Designing an antibody Fv against a bacterial helix-turn-helix protein

An arginine on one of this target's helices meets both chains of the starting antibody, which offers it aromatic rings, a hydrogen bond and a negative charge. The target is a bacterial helix-turn-helix protein, and the binder is an Fv, a pair of heavy and light variable domains. All structures and binding effects here are computed, and none has been tested experimentally.

Target sequence: MTISDEKFKIALARSGLTIGQAAERAGISRQRYAMILNQKNVTPQALGKIARSLGVDVTEIIDAKFIVTENNN

Starting Fv: VH: QVQLQQPGTDLVKPGASVKLSCKASGYTFTGRFMHWVKQRPGQGLEWIGNIYAEDGYINQNEKFKNKATLTVDKSSSTAYMHLSSLTSEDSAVYYCAIYGAESSYWGQGTTLTVSS VL: DIVMTQSQKFMSTSVGDRVSVTCKASQNVGNLLAWYQQKPGQSPKALIYSASNRYSGVPDRFTGSGSGTDFTLTISDVQSEDLTEYFCEQFDSGTLTFGGGTKLEIK

Predicted structure:
């Protein structure tokens, strides 16, 4: 899975946090936080830390092609 | 699906306090910021602040720091806003809301009336 | 605080017309601007995020444009249900601020 740069920027702005504050809330260094944002294959655990640090669900920050659509009757 | 349930109305006396509630469902409550917004009749919207449900971290509009206190109860998935020293200026609709990059969910609002 | 100004409080239009609602920020907010619709007695409904992106389920007739300080919400082929109030919101700074609103009325 990859993190969408645009969705991340929006979610960070909506949280009111700086990127350093978001990293602190994720319990990781700013450098590691930035590395996760640029990874081609983010682990579910790393993705969860990023989403939680921003107060959003993981589907709000991943690229649309990785989003599982819920069943429509 | 995401739902934010707010009581429809509350009537209080000047000088009193009130605790407004917002019960959340349909998402992981502890993983989201809950926002509070005030709307006075004919005057538009003012952002009060937000609270992160997991740890109670607060970002708050300086205008409201001595008026509003934000809390959460994780066990009931409910956010609260305590308003103190009520005056007629506090009569408004108060919304809770959550935001994401591509999502926006609002409660139906609580109409607070502070009688003169 | 960033002041969001909607200079027109009321605008008259007709069903089928094209109307544009404007919003000006007191400082550069990039594209971190949203548009909302609010009908009487209802909570705000989000239409546009990041100045130009429609939320899911928002009709194609709603188009957002602009960046920096000057923003526009354009409604093409106005429908009767569109004759209500619209306001902008900036979320660039830590304190979110809203425009005063623009009410669309039947001509």
């Amino acid at each position: 899975m990859t993190i969408s740069d645009e969705k991340f920027k929006i979610a960070l702005a909506r949280s009111g946090l700086t990127i350093g504050q978001a990293a602190e809330r994720a319990g990781i260094s700013r450098q590691r936080y930035a590395m996760i944002l640029n990874q081609k294959n983010v682990t579910p655990q790393a993705l969860g830390k990023i989403a939680r640090s921003l107060g959003v669900d993981v589907t709000e920050i991943i690229d649309a092609k990785f989003i599982v659509t819920e069943n429509n009757n | 699906q995401v739902q934010l349930q707010q009581p429809g109305t509350d009537l209080v006396k000047p000088g009193a306090s009130v605790k407004l509630s917002c019960k959340a469902s349909g998402y992981t409550f502890t993983g989201r910021f809950m926002h509070w917004v005030k709307q006075r009749p004919g005057q538009g919207l003012e952002w009060i602040g937000n609270i992160y449900a997991e740890d109670g971290y607060i970002n708050q509009n300086e205008k409201f720091k001595n008026k509003a206190t934000l809390t959460v109860d994780k066990s009931s998935s409910t956010a609260y806003m305590h308003l103190s020293s009520l005056t007629s200026e506090d009569s408004a609709v108060y919304y809770c809301a959550i935001y994401g990059a591509e999502s926006s969910y609002w409660g139906q609002g609580t109409t607070l009336t502070v009688s003169s | 605080d960033i002041v969001m100004t909607q200079s027109q409080k009321f605008m008259s239009t007709s069903v089928g017309d094209r109307v544009s609602v404007t919003c000006k920020a007191s400082q550069n907010v990039g594209n971190l601007l949203a548009w909302y619709q609010q009908k009487p007695g209802q909570s705000p409904k989000a239409l546009i995020y990041s100045a130009s992106n429609r939320y899911s389920g928002v009709p194609d007739r709603f188009t957002g444009s602009g960046s920096g300080t000057d923003f526009t919400l354009t409604i093409s082929d106005v429908q009767s249900e569109d004759l209500t109030e619209y306001f902008c919101e900036q979320f660039d700074s830590g304190t979110l601020t809203f425009g005063g609103g623009t009410k669309l009325e039947i001509k």

Numbering runs sequentially along each chain, and binder residues are marked heavy or light. The arginine is target R14, which lies against heavy Y99 and light F91, hydrogen-bonds to light Y36 and forms a salt bridge with light E89. Each mutant is made from and compared with the working design, the best one so far.

1. Claim: Y to R at heavy position 99 makes a better binder than the starting design. Agree or disagree? Disagree; it is predicted to bind worse. The tyrosine, in CDR-H3, rests against target R14. The mutant cannot be placed reliably, so its contacts are unknown, but a positive charge beside R14 is plausibly repelled.

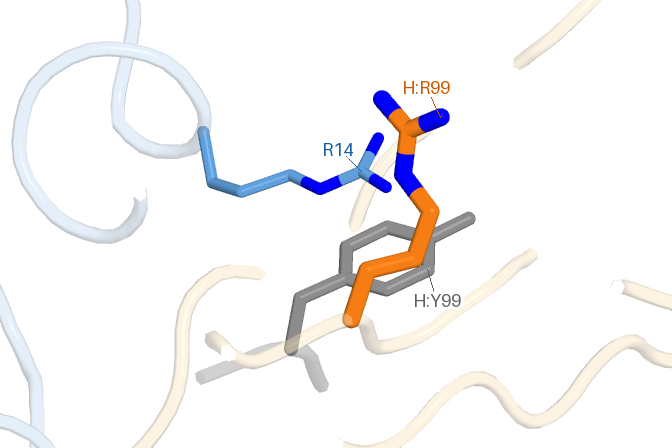
Heavy Y99R beside target R14, with the old side chain gray, the new one orange and target residues blue, as in all the close-ups. These views use one predicted model apiece and draw its polar contacts as dashes; the text counts only contacts that most of the models share.

2. Is a mutant with Y to N at heavy position 52 and G to S at heavy position 100 worth pursuing? Yes, it is predicted to bind far better, and it becomes the working design. In CDR-H2, the asparagine keeps the tyrosine's contact with target R25 but gives up target G55 and a hydrogen bond to the target R52 backbone. The serine, in CDR-H3, only grazes target E60. Light L32 gains target K9, while heavy A101 loses target I10 and heavy E102 loses its bonds to target K7 and E60. These contacts do not explain the gain, and neither replacement can be credited alone.

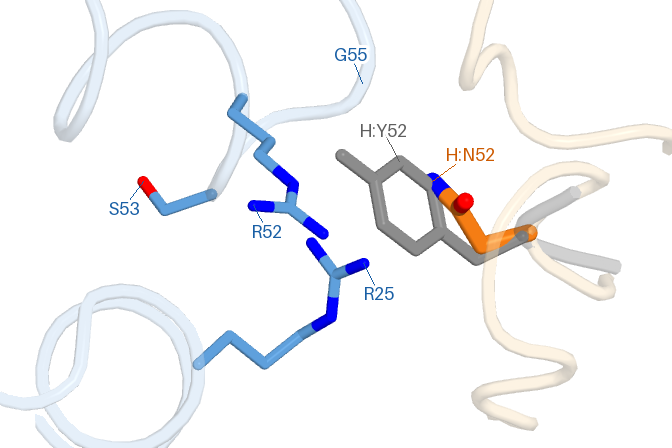
Heavy Y52N with target R25, R52, S53 and G55.

3. Would binding be better or worse after Y to L at heavy position 99 and G to L at light position 94? Worse, the prediction says. Heavy L99 still lies against target R14, and light L94, in CDR-L3, makes fuller contact with target G16. Heavy S100 gains a hydrogen bond to target E60, while heavy A101 loses its backbone bond there and regains target I10. A flat ring may suit the arginine better than leucine does, though either replacement could be responsible.

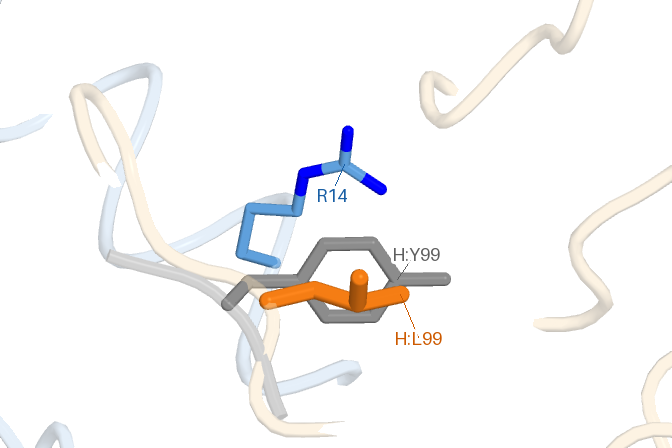
Heavy Y99L beside target R14.

4. Do R to S at heavy position 32 and Y to F at light position 49 compromise binding? Yes, they are predicted to weaken it. In the working design, heavy R32 of CDR-H1 forms a salt bridge with target E60, whereas the short, neutral serine only brushes target G55. Either ring at the light framework position covers target I10, so the lost charge pair is the likelier cause.

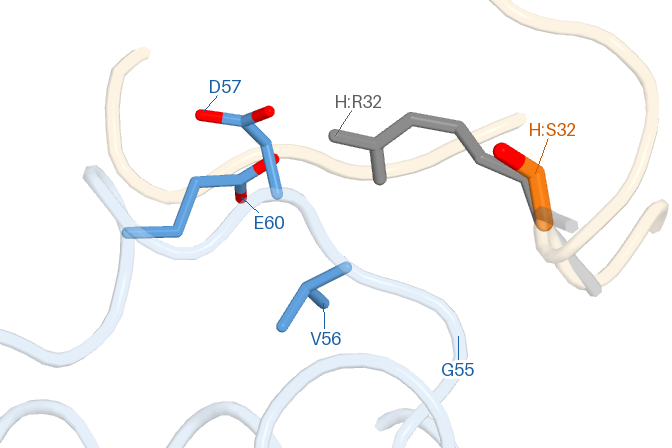
Heavy R32S with target G55, V56, D57 and E60.

5. Claim: N to F at heavy position 59 improves on the working design. Agree or disagree? Disagree; predicted binding is far worse. This CDR-H2 asparagine hydrogen-bonds to the backbone of target S15. Phenylalanine leans on target G16 but has no polar group, which probably leaves that backbone short of a partner.

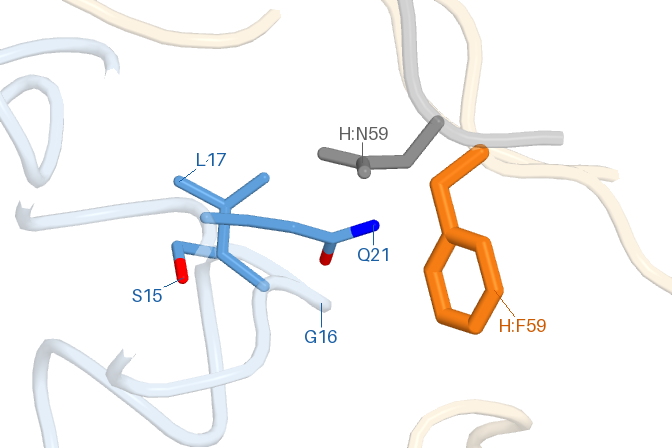
Heavy N59F with target S15, G16, L17 and Q21.

6. Is Y to V at heavy position 57 worth pursuing? No, the mutant is expected to bind far worse. The CDR-H2 tyrosine spans target L17 and R25, while valine reaches only R25. The hydrogen bond from heavy N59 to target S15 also disappears, suggesting that the ring both covers a hydrophobic side chain and steadies its neighbor.

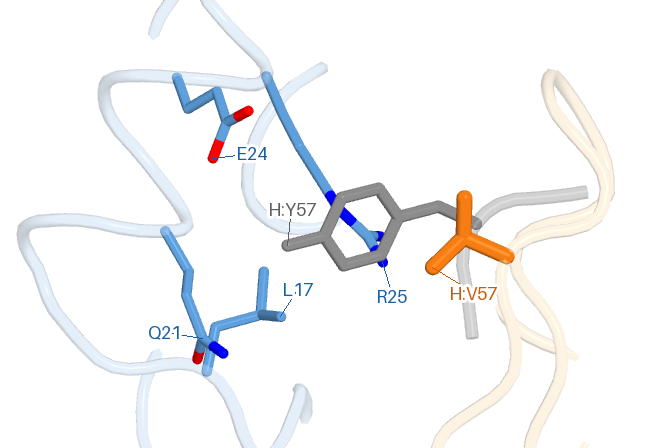
Heavy Y57V with target L17, Q21, E24 and R25.

7. Would the Fv bind better or worse after Y to K at heavy position 99 and E to K at light position 89? Far worse, by prediction. Both original residues engage target R14, the CDR-L3 glutamate through a salt bridge. No dependable arrangement emerges for the mutant, but two lysines would presumably make the arginine's surroundings repulsive.

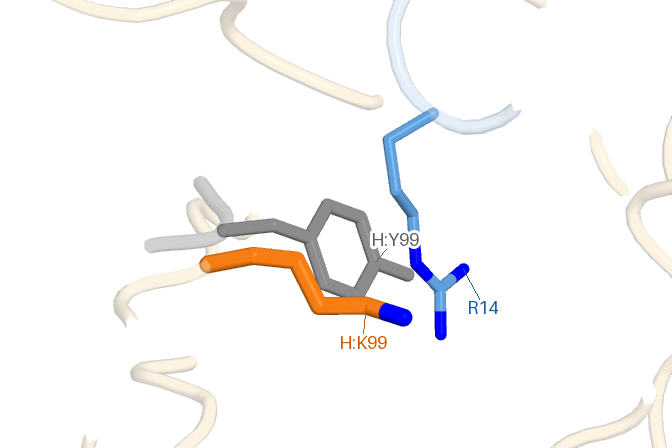
Heavy Y99K beside target R14, with the mutant laid onto the earlier design's pose.

8. Do E to K at heavy position 54 and Y to F at heavy position 99 compromise binding? Yes, severely, in the model. Heavy E54, in CDR-H2, forms a salt bridge with target R52, which the like-charged lysine hardly contacts. The phenylalanine keeps a ring against target R14, and heavy A101 regains target I10. The charge reversal is the more natural suspect, although this pair cannot prove it.

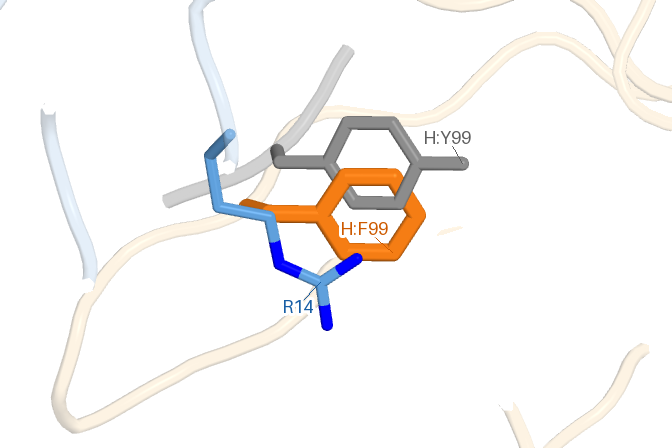
Heavy Y99F beside target R14.

9. Claim: N to V at heavy position 50 with L to A at light position 32 gives a better binder. Agree or disagree? Disagree; computed binding is far worse. Heavy N50, in CDR-H2, hydrogen-bonds to the target S15 backbone, and light L32, in CDR-L1, rests on target K9. The mutant's placement is uncertain, but valine cannot make that side-chain bond and alanine has less reach, so either change may matter.

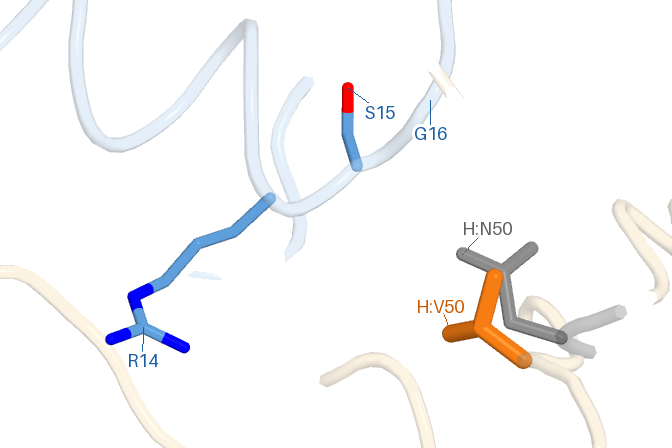
Heavy N50V with target R14, S15 and G16.

10. Is a mutant with F to V at heavy position 29 and N to W at heavy position 59 worth pursuing? No, it is predicted to bind worse. Neither residue at position 29, in CDR-H1, touches the target consistently. Tryptophan lies against target S15 and G16 but loses the asparagine's backbone hydrogen bond, again suggesting that added surface is a poor substitute for it.

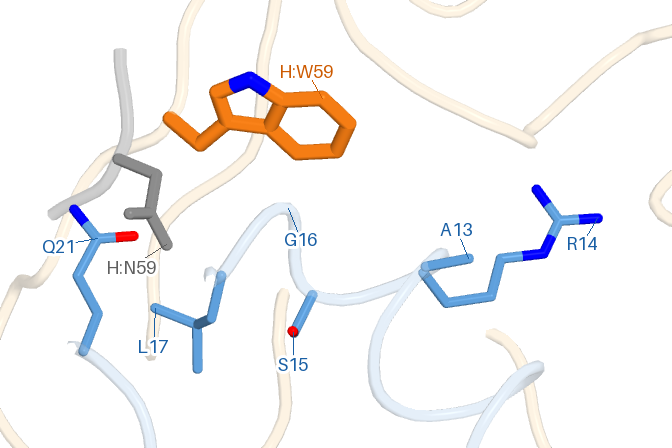
Heavy N59W with target A13, R14, S15, G16, L17 and Q21.

11. Would binding be better or worse after F to L at heavy position 29 and L to Q at light position 96? Neither; it is predicted to be similar, and the working design stays. Heavy position 29 still has no stable contact. In CDR-L3, leucine only skims target A13 and R14, whereas glutamine hydrogen-bonds to both the backbone and side chain of R14. Heavy N52 also bonds to target R25, and light L32 reaches target A13. The cost of taking polar groups out of water may offset the new bonds.

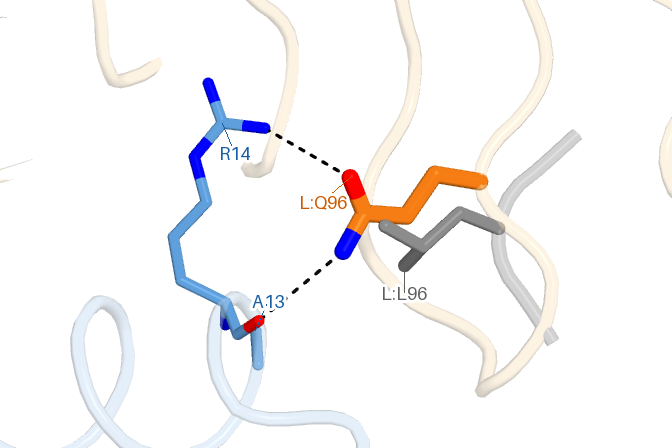
Light L96Q with target A13 and R14.

12. Do S to L at heavy position 100 and A to V at heavy position 101 compromise binding? No, they are a predicted improvement, and both enter the working design. Leucine lies against target E60, which serine scarcely reached. Valine keeps the alanine's contact and backbone hydrogen bond with E60 and adds target K7, I10 and A11. Together, the larger nonpolar side chains probably fill space between CDR-H3 and the target's helices.

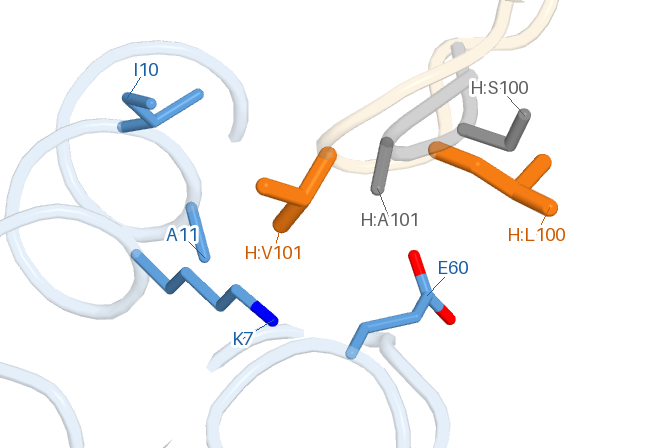
Heavy S100L and A101V with target K7, I10, A11 and E60.

13. Claim: F to W at light position 91 makes a better binder. Agree or disagree? Disagree; modeled binding is worse. The larger CDR-L3 ring retains target A13 and R14 and adds I10, but heavy Y57 loses a hydrogen bond it has been making to target Q21. The extra bulk may shift the target slightly in the site.

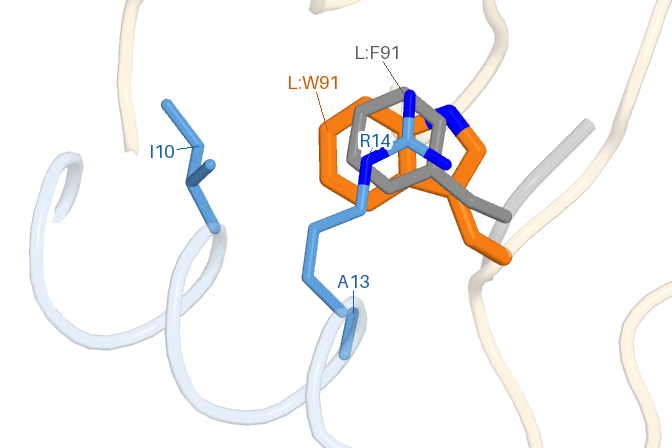
Light F91W with target I10, A13 and R14.

14. Is a mutant with N to S at heavy position 59 and L to T at light position 32 worth pursuing? No, binding is expected to weaken. Serine is polar but apparently too short to keep the hydrogen bond to target S15, and it only brushes target S15, G16 and L17. Threonine gives up the leucine's contact with target K9, and the bond from heavy Y57 to target Q21 is lost too. The blame cannot be divided between the replacements.

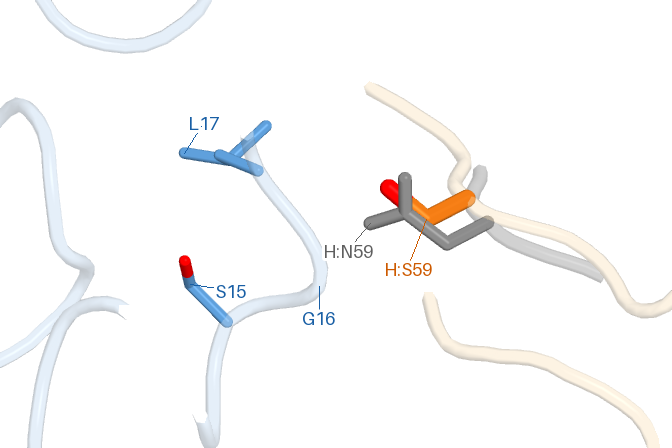
Heavy N59S with target S15, G16 and L17.

15. Would the Fv bind better or worse after L to F at light position 96? Better, according to the prediction, so the replacement joins the working design. Leucine makes only marginal contact with target R14, while phenylalanine lies against target A13, R14 and G16. Light L32 also gains target A13. The ring likely fills a gap and offers the arginine a flat surface, without the burial cost of glutamine's amide.

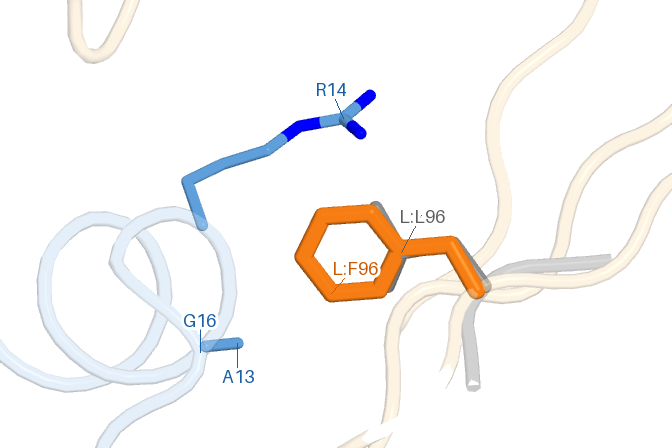
Light L96F with target A13, R14 and G16.

16. Do E to G at heavy position 54 and Y to F at heavy position 99 compromise binding? No, predicted binding about matches that of the working design, which is retained. Glycine abandons the salt bridge with target R52, and phenylalanine stays against target R14. Both the bridge and the tyrosine's hydroxyl therefore seem dispensable. This points to the added positive charge as the trouble in mutant 8, although the working design has changed since then.

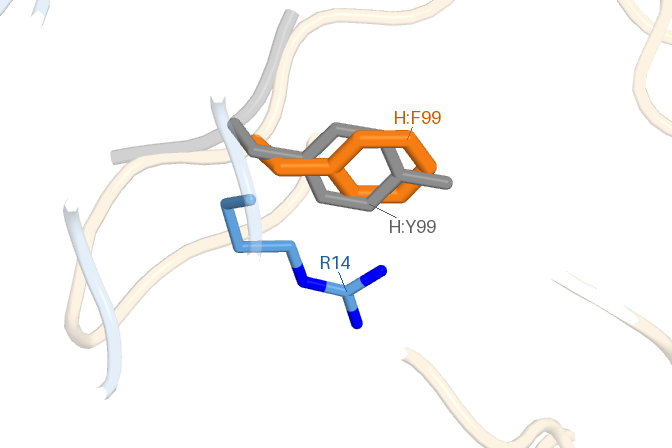
Heavy Y99F next to target R14.

The best design overall is mutant 15, which is predicted to bind far better than the start and has a confidently modeled interface. It carries Y to N at heavy position 52, G to L at heavy position 100, A to V at heavy position 101 and L to F at light position 96.

Final Fv: VH: QVQLQQPGTDLVKPGASVKLSCKASGYTFTGRFMHWVKQRPGQGLEWIGNINAEDGYINQNEKFKNKATLTVDKSSSTAYMHLSSLTSEDSAVYYCAIYLVESSYWGQGTTLTVSS VL: DIVMTQSQKFMSTSVGDRVSVTCKASQNVGNLLAWYQQKPGQSPKALIYSASNRYSGVPDRFTGSGSGTDFTLTISDVQSEDLTEYFCEQFDSGTFTFGGGTKLEIK

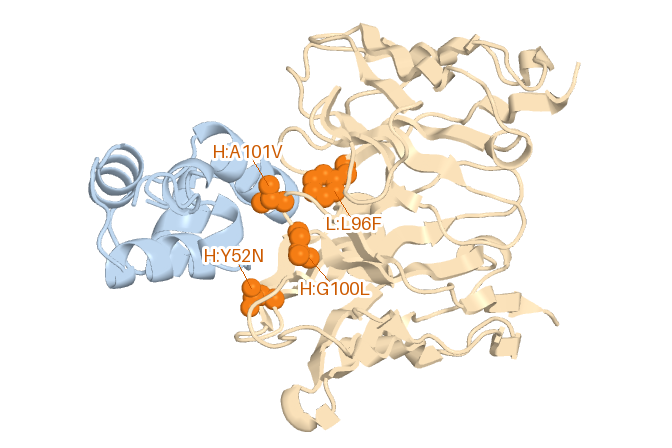
The whole final complex, with the target pale blue, the binder pale orange and side chains that differ from the start as orange spheres.

The predictions favor enclosing target R14 with aromatic rings at heavy position 99 and light positions 91 and 96, while keeping light E89 as its opposite charge. They favor asparagines at heavy positions 50 and 59 for the target S15 backbone, tyrosine at heavy position 57 over target L17 and R25, and arginine at heavy position 32 near target D57 and E60. Leucine and valine at heavy positions 100 and 101 together suit the patch formed by target K7, I10, A11 and E60. On evidence from paired replacements only, they also favor asparagine at heavy position 52 and leucine at light position 32.

The predictions argue against positive charges facing target R14 or R52, against shrinking heavy Y57 or enlarging light F91, and against trading the backbone hydrogen bond of heavy N59 for bulk.